# Substitutions in a nanobody against a BON domain-containing protein

The target was a BON domain-containing protein, possibly a single domain of it: MVFKAATFHGTELYLESEQARRSALESAVANALAVAGGIDASDVTVTAAGQEIRLDGSVATLQEVRRATAVAESIRGVRLVRNRIVVG

The starting binder was this nanobody (VHH): QVQLVESGGGLVQAEGSLRLSCLVSGDVFSINPIGWYRQAPGKQREFVARIYPGGDTEYADSVRGRFTISKDNSKKTLYLQMGSLQPEDTAVYYCRLYGVGEYWGQGTQVTVSS

Backbone model:
């Protein structure tokens, strides 16, 4: 985390706090996918926007596409999963 | 061998609704993104909507909120529910299957009268 001066009465600190929460959520989902059984998520990319998770990339089977959503939905703080993974 | 057959086009008055269908032959329907494009007279073909194997959707800004893409894997059929139609929506609508060469349907004409 880079030090930033507080310049607009907490607005800058709010933005940094939101970015930190998004990074933590992305990492939690990515780690869960990496260790989950039933999916090879090595080509899956996780992006957070607020409490929404978008999944991109590819897996080998349609079952794994569905598995990726289930895993991401299990993470505390995730409200919505947008699954854009393709089979390939 | 993959074939895509669109249907459901026609003439409709402004503010009307229409549902397009695209029947896909072959085993690749469930595992690839599939979507709709349209081409109006004198214009380039443009993206309308797409649905991914995992269920997520994307829409062109011009149709967001008025059109809904969906699919039925058991019937191998892609749908486009079009509401609040305007004359600017007049075009030939094409179904496209991604990821397996370039597969397009023959198109279905939608004409919206003012």
């Amino acid at each position: 985390m880079v030090f930033k001066a507080a310049t607009f009465h907490g607005t800058e600190l709010y933005l940094e706090s939101e970015q930190a929460r998004r990074s933590a959520l992305e990492s939690a989902v990515a780690n869960a996918l990496a260790v989950a059984g039933g999916i090879d998520a090595s080509d899956v990319t996780v992006t957070a926007a607020g409490q929404e998770i978008r999944l991109d990339g590819s897996v080998a089977t349609l079952q794994e596409v569905r598995r990726a959503t289930a895993v991401a939905e299990s993470i505390r703080g995730v409200r919505l999963v947008r699954n854009r993974i393709v089979v390939g | 061998q993959v074939q895509l057959v669109e249907s459901g086009g026609g003439l409709v008055q402004a503010e009307g609704s229409l549902r397009l269908s695209c029947l896909v032959s072959g085993d690749v329907f469930s595992i690839n993104p599939i979507g709709w494009y349209r081409q109006a007279p004198g214009k380039q073909r443009e993206f309308v909507a797409r649905i991914y194997p995992g269920g997520d959707t994307e829409y062109a800004d011009s149709v967001r909120g008025r059109f809904t893409i969906s699919k039925d894997n058991s019937k191998k059929t892609l749908y486009l529910q079009m509401g609040s139609l305007q004359p600017e929506d007049t075009a030939v609508y094409y179904c496209r299957l991604y990821g397996v060469g370039e597969y397009w349907g023959q198109g279905t004409q939608v004409t919206v009268s003012s």

The site comprised target residues L62 and V65 in helical structure, R82 and N83 in a strand, and R84, I85, V86 and V87 in a loop. Every structure and outcome described here was computed by a predictive model, not measured.

Numbering runs sequentially along each chain and follows no antibody scheme. Residues belong to the binder unless assigned to the target, and CDR1, CDR2 and CDR3 are its three recognition loops. Each trial altered the best design so far, called the incumbent.

Trial 1. Two substitutions were made in CDR2: Y to M at position 52 and D to T at position 56. The starting design could not be placed reliably on the target, so neither old residue had known contacts. The pair was expected to weaken the complex and was dropped. The variant had lost an aromatic ring and a negative charge, but its placement was also uncertain, so no contact explained the result.

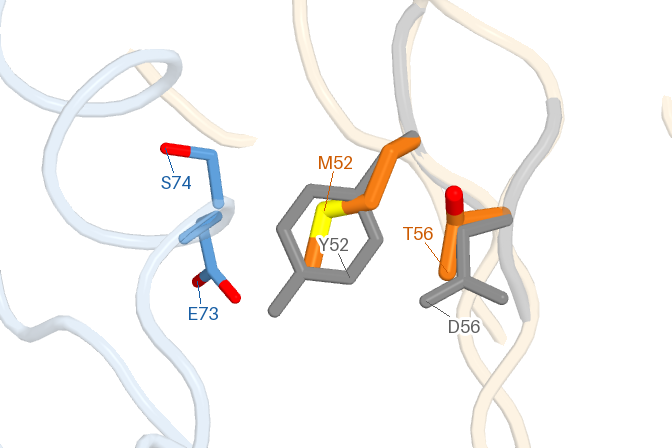
Y to M at position 52 and D to T at position 56 near target E73 and S74, with the old binder laid onto the new pose, old side chains gray, new ones orange and target residues blue. Each close-up shows one of several predicted models, with close polar atoms joined by dashes; the text counts only contacts that most of the models share.

Trial 2. S to F at position 30, in CDR1, was combined with D to E at position 56, again with no dependable contacts for the old residues. The predicted change in binding was a decrease, and the starting design stayed. One side chain had become aromatic and the other a longer acid, but without a trustworthy pose the cause remained unknown.

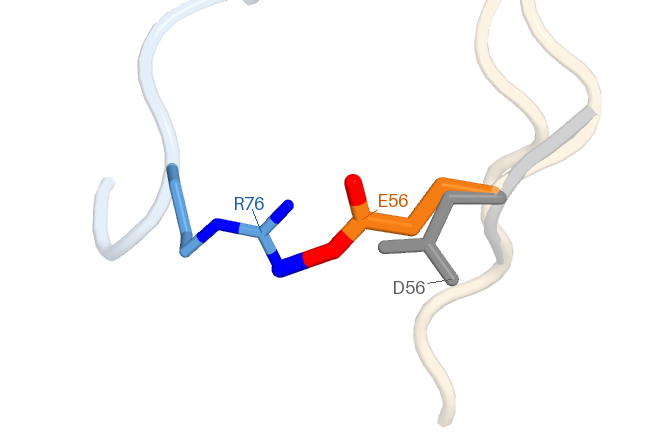
D to E at position 56 near target R76, with the old binder laid onto the new pose.

Trial 3. Y to F at position 52 removed a hydroxyl, while D to E at position 56 added a methylene group. Neither old residue had an established partner. According to the model, the pair likely diminished binding, and it was set aside. These conservative changes left the pose unresolved and the loss unexplained.

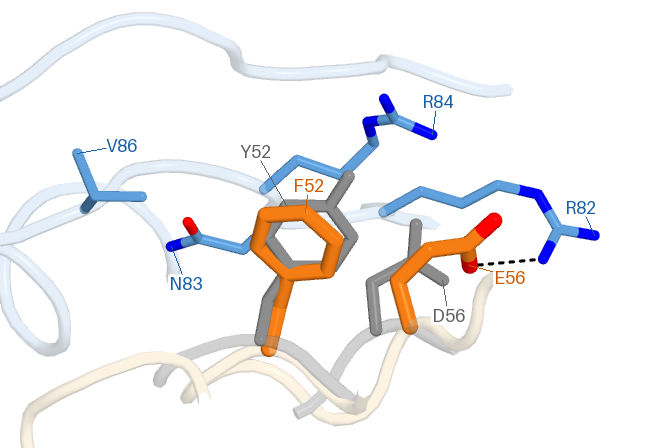
Y to F at position 52 and D to E at position 56, with target R82, N83, R84 and V86.

Trial 4. I to F at position 31, in CDR1, accompanied Y to W at position 52. The contacts of both old residues were undefined. With these applied, predicted binding was greatly enhanced, and the variant became the incumbent. A credible pose appeared: F31 rested against target V87, their backbones sharing a hydrogen bond, and W52 lay against target R84. The larger rings plausibly covered more of the nonpolar valine and the long, flat-ended arginine, though this trial could not divide the credit.

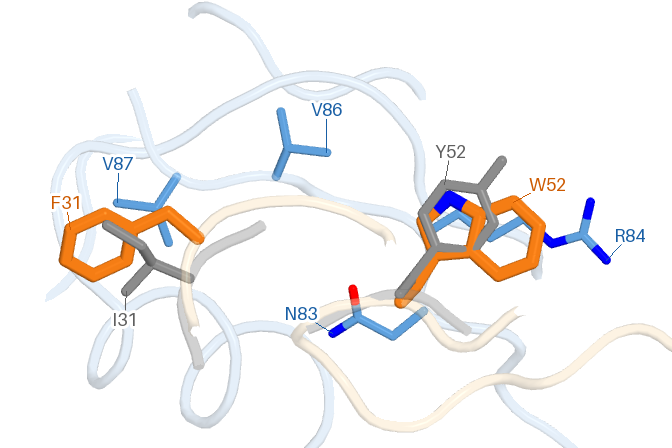
I to F at position 31 and Y to W at position 52, with target N83, R84, V86 and V87.

Trial 5. W to F at position 52 was paired with G to H at position 54, both in CDR2. W52 had leaned on target R84, and G54 had grazed target V65, N83 and I85. Relative to the incumbent, the modelled interaction was far weaker, so neither was kept. No reliable pose remained. A smaller ring may have covered the arginine poorly, or histidine may have crowded a space that suited glycine.

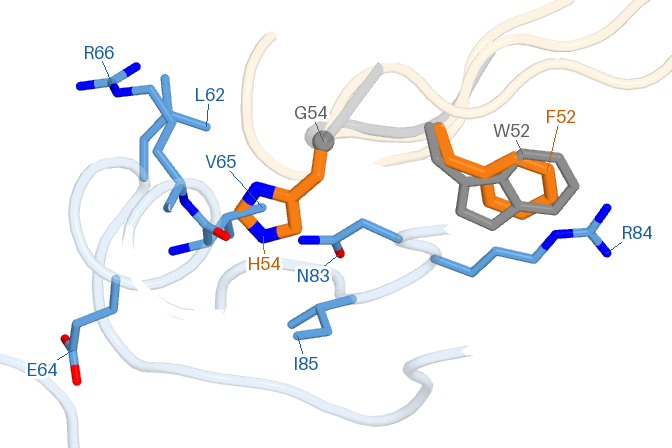
W to F at position 52 and G to H at position 54, overlaid on the earlier pose near target V65, N83, R84 and I85.

Trial 6. W to F at position 52 was made alone, replacing the side chain that lay against target R84. It was expected to weaken the complex greatly, and W52 stayed. The binder no longer had a definite placement. This single substitution showed that an aromatic ring was not sufficient. Tryptophan's broader, electron-rich indole probably made a better partner for the positively charged arginine.

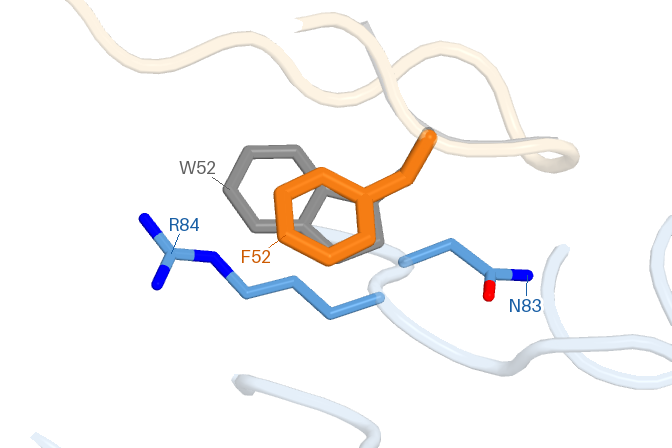
W to F at position 52, with target N83 and R84.

Trial 7. W to L at position 52 put a branched aliphatic group where the indole had met target R84. The computed change in binding was a large decrease, and the incumbent stood. Again the pose became uncertain. Hydrophobicity alone apparently could not replace the size and flat face of tryptophan.

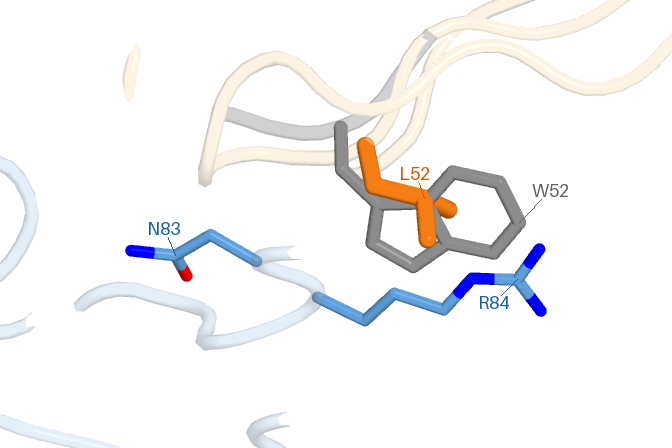
W to L at position 52, overlaid on the earlier pose near target N83 and R84.

Trial 8. W to Y at position 52 came with P to M at position 53. W52 had contacted target R84, while its CDR2 neighbour P53 had brushed target L62, V65, I85 and V86. By the model's account, binding was likely much diminished, and both were discarded. The variant could not be positioned with confidence. Losing tryptophan may have been enough, although removing proline could also have loosened the loop.

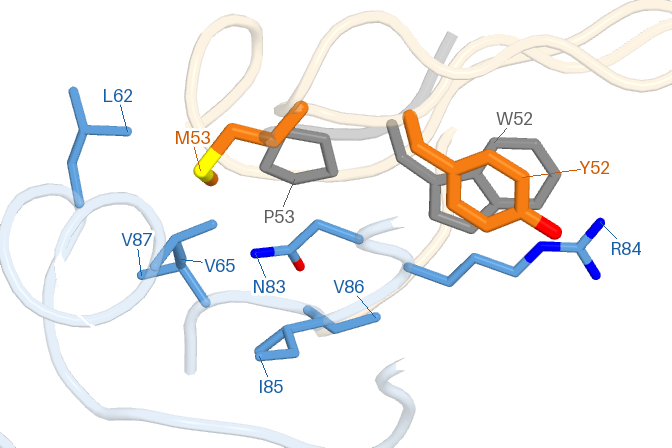
W to Y at position 52 and P to M at position 53, with target L62, V65 and N83 through V87.

Trial 9. T to E at position 57 changed a CDR2 residue that had formed a backbone hydrogen bond to target R82. With this applied, predicted binding was enhanced, and E57 was carried forward. The glutamate made only slight contact with target R82 in this structure, so the contacts did not explain the gain. Extra negative charge near an arginine-rich surface may have helped at longer range.

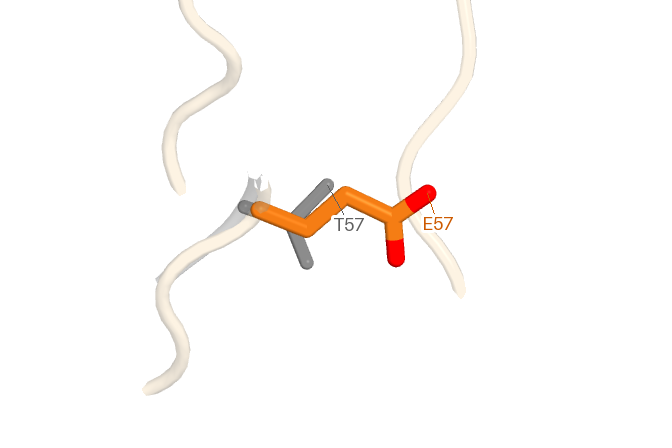
T to E at position 57, with no target residue close enough to be drawn.

Trial 10. F to E at position 31 was joined by D to K at position 56. F31 had held target V87 through packing and a backbone hydrogen bond. D56 had nestled against target R82 and R84, forming salt bridges, or close pairings of opposite charges, with both. Compared with the incumbent, the predicted interaction was far weaker, and the pair was rejected. No dependable pose survived. Lysine probably repelled the arginines, and glutamate would be a poor neighbour for valine, but the effects were not separated.

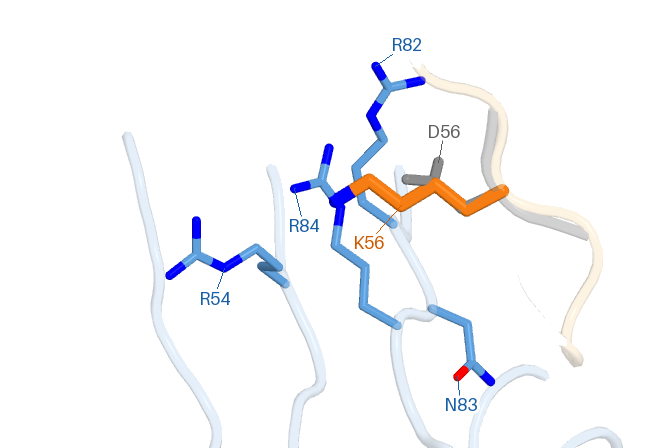
D to K at position 56, overlaid on the earlier pose near target R54, R82, N83 and R84.

Trial 11. S to F at position 30 was combined with V to R at position 100, in CDR3. S30 had only skimmed target L62, and V100 had made no consistent target contact. The pair was expected to strengthen the complex, and both entered the incumbent. F30 still only skimmed target L62, and R100 found no lasting partner, so the contacts left the gain unexplained. F30 had also appeared in the unfavourable trial 2, with a different companion substitution and background.

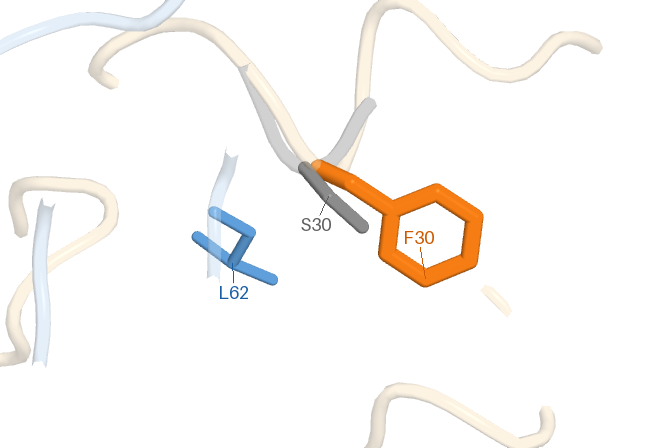
S to F at position 30, with target L62.

Trial 12. F to L at position 31 and D to Q at position 56 altered, respectively, the residue bonded to target V87 and the acid bridging target R82 and R84. The predicted effect on binding was a large decrease, and neither was retained. The placement became unreliable. Glutamine can form hydrogen bonds but not salt bridges, so lost charge was a plausible cause, as was leucine's smaller surface.

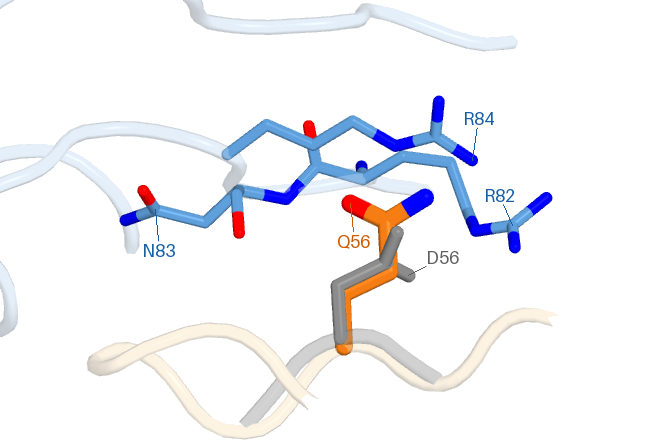
D to Q at position 56, overlaid on the earlier pose near target R82, N83 and R84.

Trial 13. F to G at position 30 accompanied G to K at position 54. F30 had lightly touched target L62, as G54 had target V65 and N83. The model indicated that binding likely fell sharply, and the incumbent remained. No clear pose emerged. As in trial 5, a bulky residue at position 54 may not have fitted, though glycine at position 30 could also have made CDR1 too flexible.

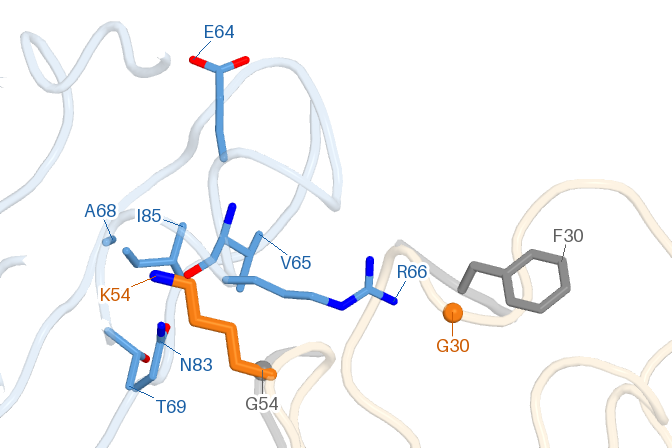
F to G at position 30 and G to K at position 54, overlaid on the earlier pose near target residues including V65, N83 and I85.

Trial 14. F to L at position 31 was paired with W to R at position 52, replacing the rings that had rested on target V87 and R84. With both applied, modelled binding was greatly reduced, and they were dropped. The variant had no convincing pose. Losing the indole had already been costly alone, and a positive charge facing target R84 may have added repulsion.

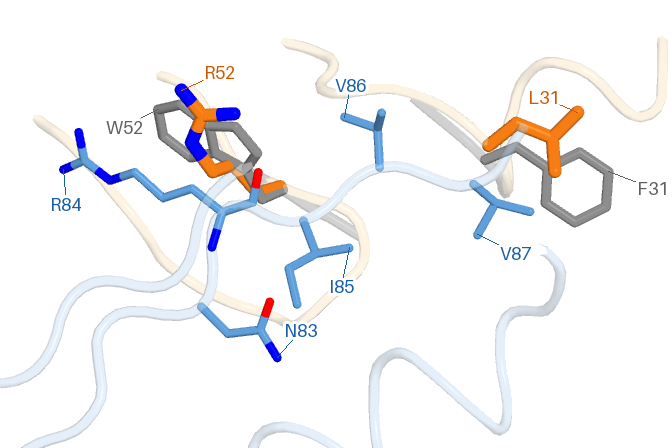
F to L at position 31 and W to R at position 52, overlaid on the earlier pose near target N83 through V87.

Trial 15. N to L at position 32, in CDR1, came with Y to F at position 98, in CDR3. Neither old residue had touched the target consistently. Relative to the incumbent, the computed interaction was stronger, and both were adopted. L32 and F98 also lacked persistent target contacts, leaving no direct explanation. These less polar side chains might have helped the binder's own loops settle.

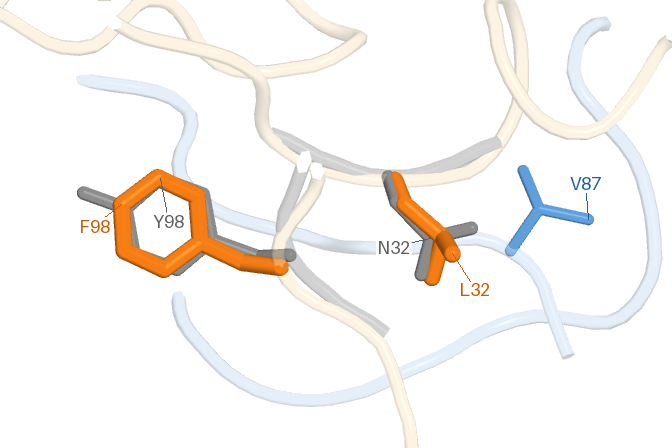
N to L at position 32 and Y to F at position 98, with target V87.

Trial 16. F to I at position 31 and W to Y at position 52 restored the starting residues where the rings had met target V87 and R84. This was expected to weaken the complex greatly, and the incumbent was kept. I31 and Y52 still lay against those partners, but position 31 lost its backbone hydrogen bond. A backbone hydrogen bond from E57 to target R82, present in the incumbent, also disappeared, while E58 gained a salt bridge to target R84. The larger rings may therefore have helped align the two backbones, a role the new salt bridge apparently could not replace.

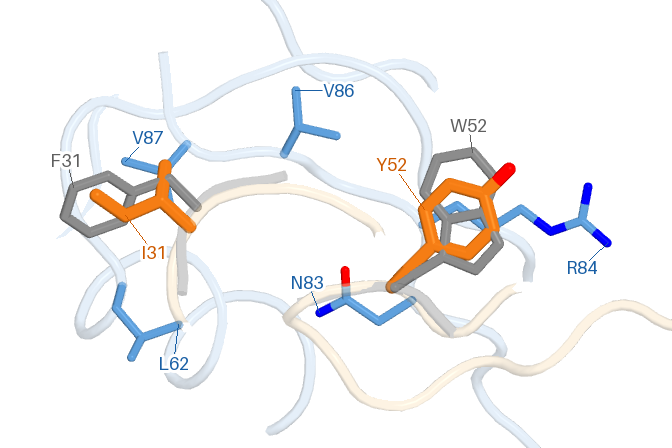
F to I at position 31 and W to Y at position 52, with target L62, N83, R84, V86 and V87.

Trial 17. F to I at position 30 was combined with D to G at position 56. F30 had grazed target L62, and D56 had paired with target R82 and R84. The computed change in binding was a large decrease, so neither was carried forward. I30 kept the light contact, and G56 formed a backbone-to-backbone hydrogen bond with target N83. However, both salt bridges vanished, as did the hydrogen bond between F31 and target V87. Removing the acid seemed the likelier cause, although it was not tested alone.

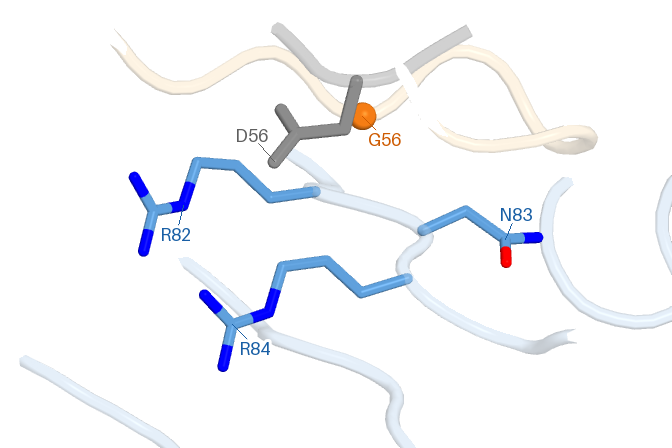
D to G at position 56, with target R82, N83 and R84.

Trial 18. F to Q at position 30 accompanied W to L at position 52. F30 had just reached target L62, and W52 had pressed against target R84. From what the model said, binding was likely far weaker, and the incumbent stayed. The pose could no longer be trusted. L52 alone had done the same in trial 7, so little could be inferred about Q30.

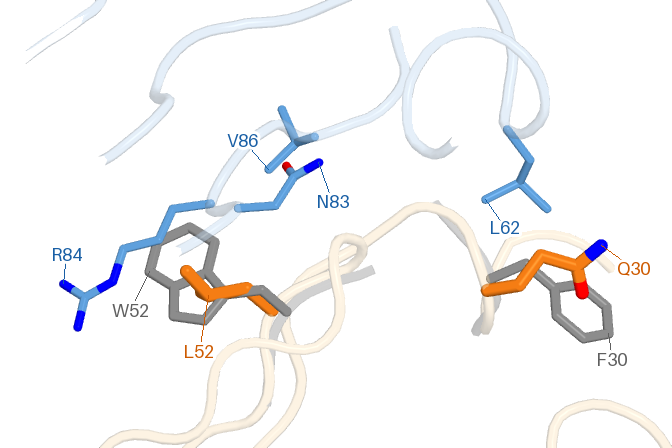
F to Q at position 30 and W to L at position 52, overlaid on the earlier pose near target L62, N83, R84 and V86.

The best design overall came from trial 15 and was predicted to bind far better than the start, with a confidently modelled interface. It had acquired F30, F31, L32, W52, E57, F98 and R100.

Its sequence was: QVQLVESGGGLVQAEGSLRLSCLVSGDVFFFLPIGWYRQAPGKQREFVARIWPGGDEEYADSVRGRFTISKDNSKKTLYLQMGSLQPEDTAVYYCRLFGRGEYWGQGTQVTVSS

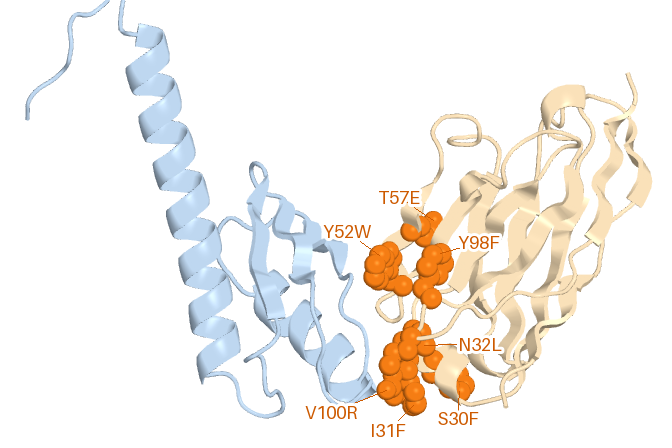
The whole final complex, with the target pale blue, the binder pale orange and side chains that differ from the start as orange spheres.

For this target, the predictions favoured a binder whose CDR1 and CDR2 matched the charged and nonpolar stretch from target R82 to V87. The clearest preference was for tryptophan at position 52, against target R84, since phenylalanine and leucine each caused a large predicted loss alone. They also favoured an aromatic F31 on target V87 and an acidic D56 bridging both target arginines, although those positions were only changed alongside others. E57, beneficial as a single substitution, made a backbone hydrogen bond to target R82 in the final model. P33, never varied, rested on target V86.

The predictions argued against shrinking the rings at positions 31 and 52, removing or reversing the charge at position 56 and, less certainly, putting bulk in place of G54. F30 with R100, and L32 with F98, were favoured as pairs despite making little or no contact with the target.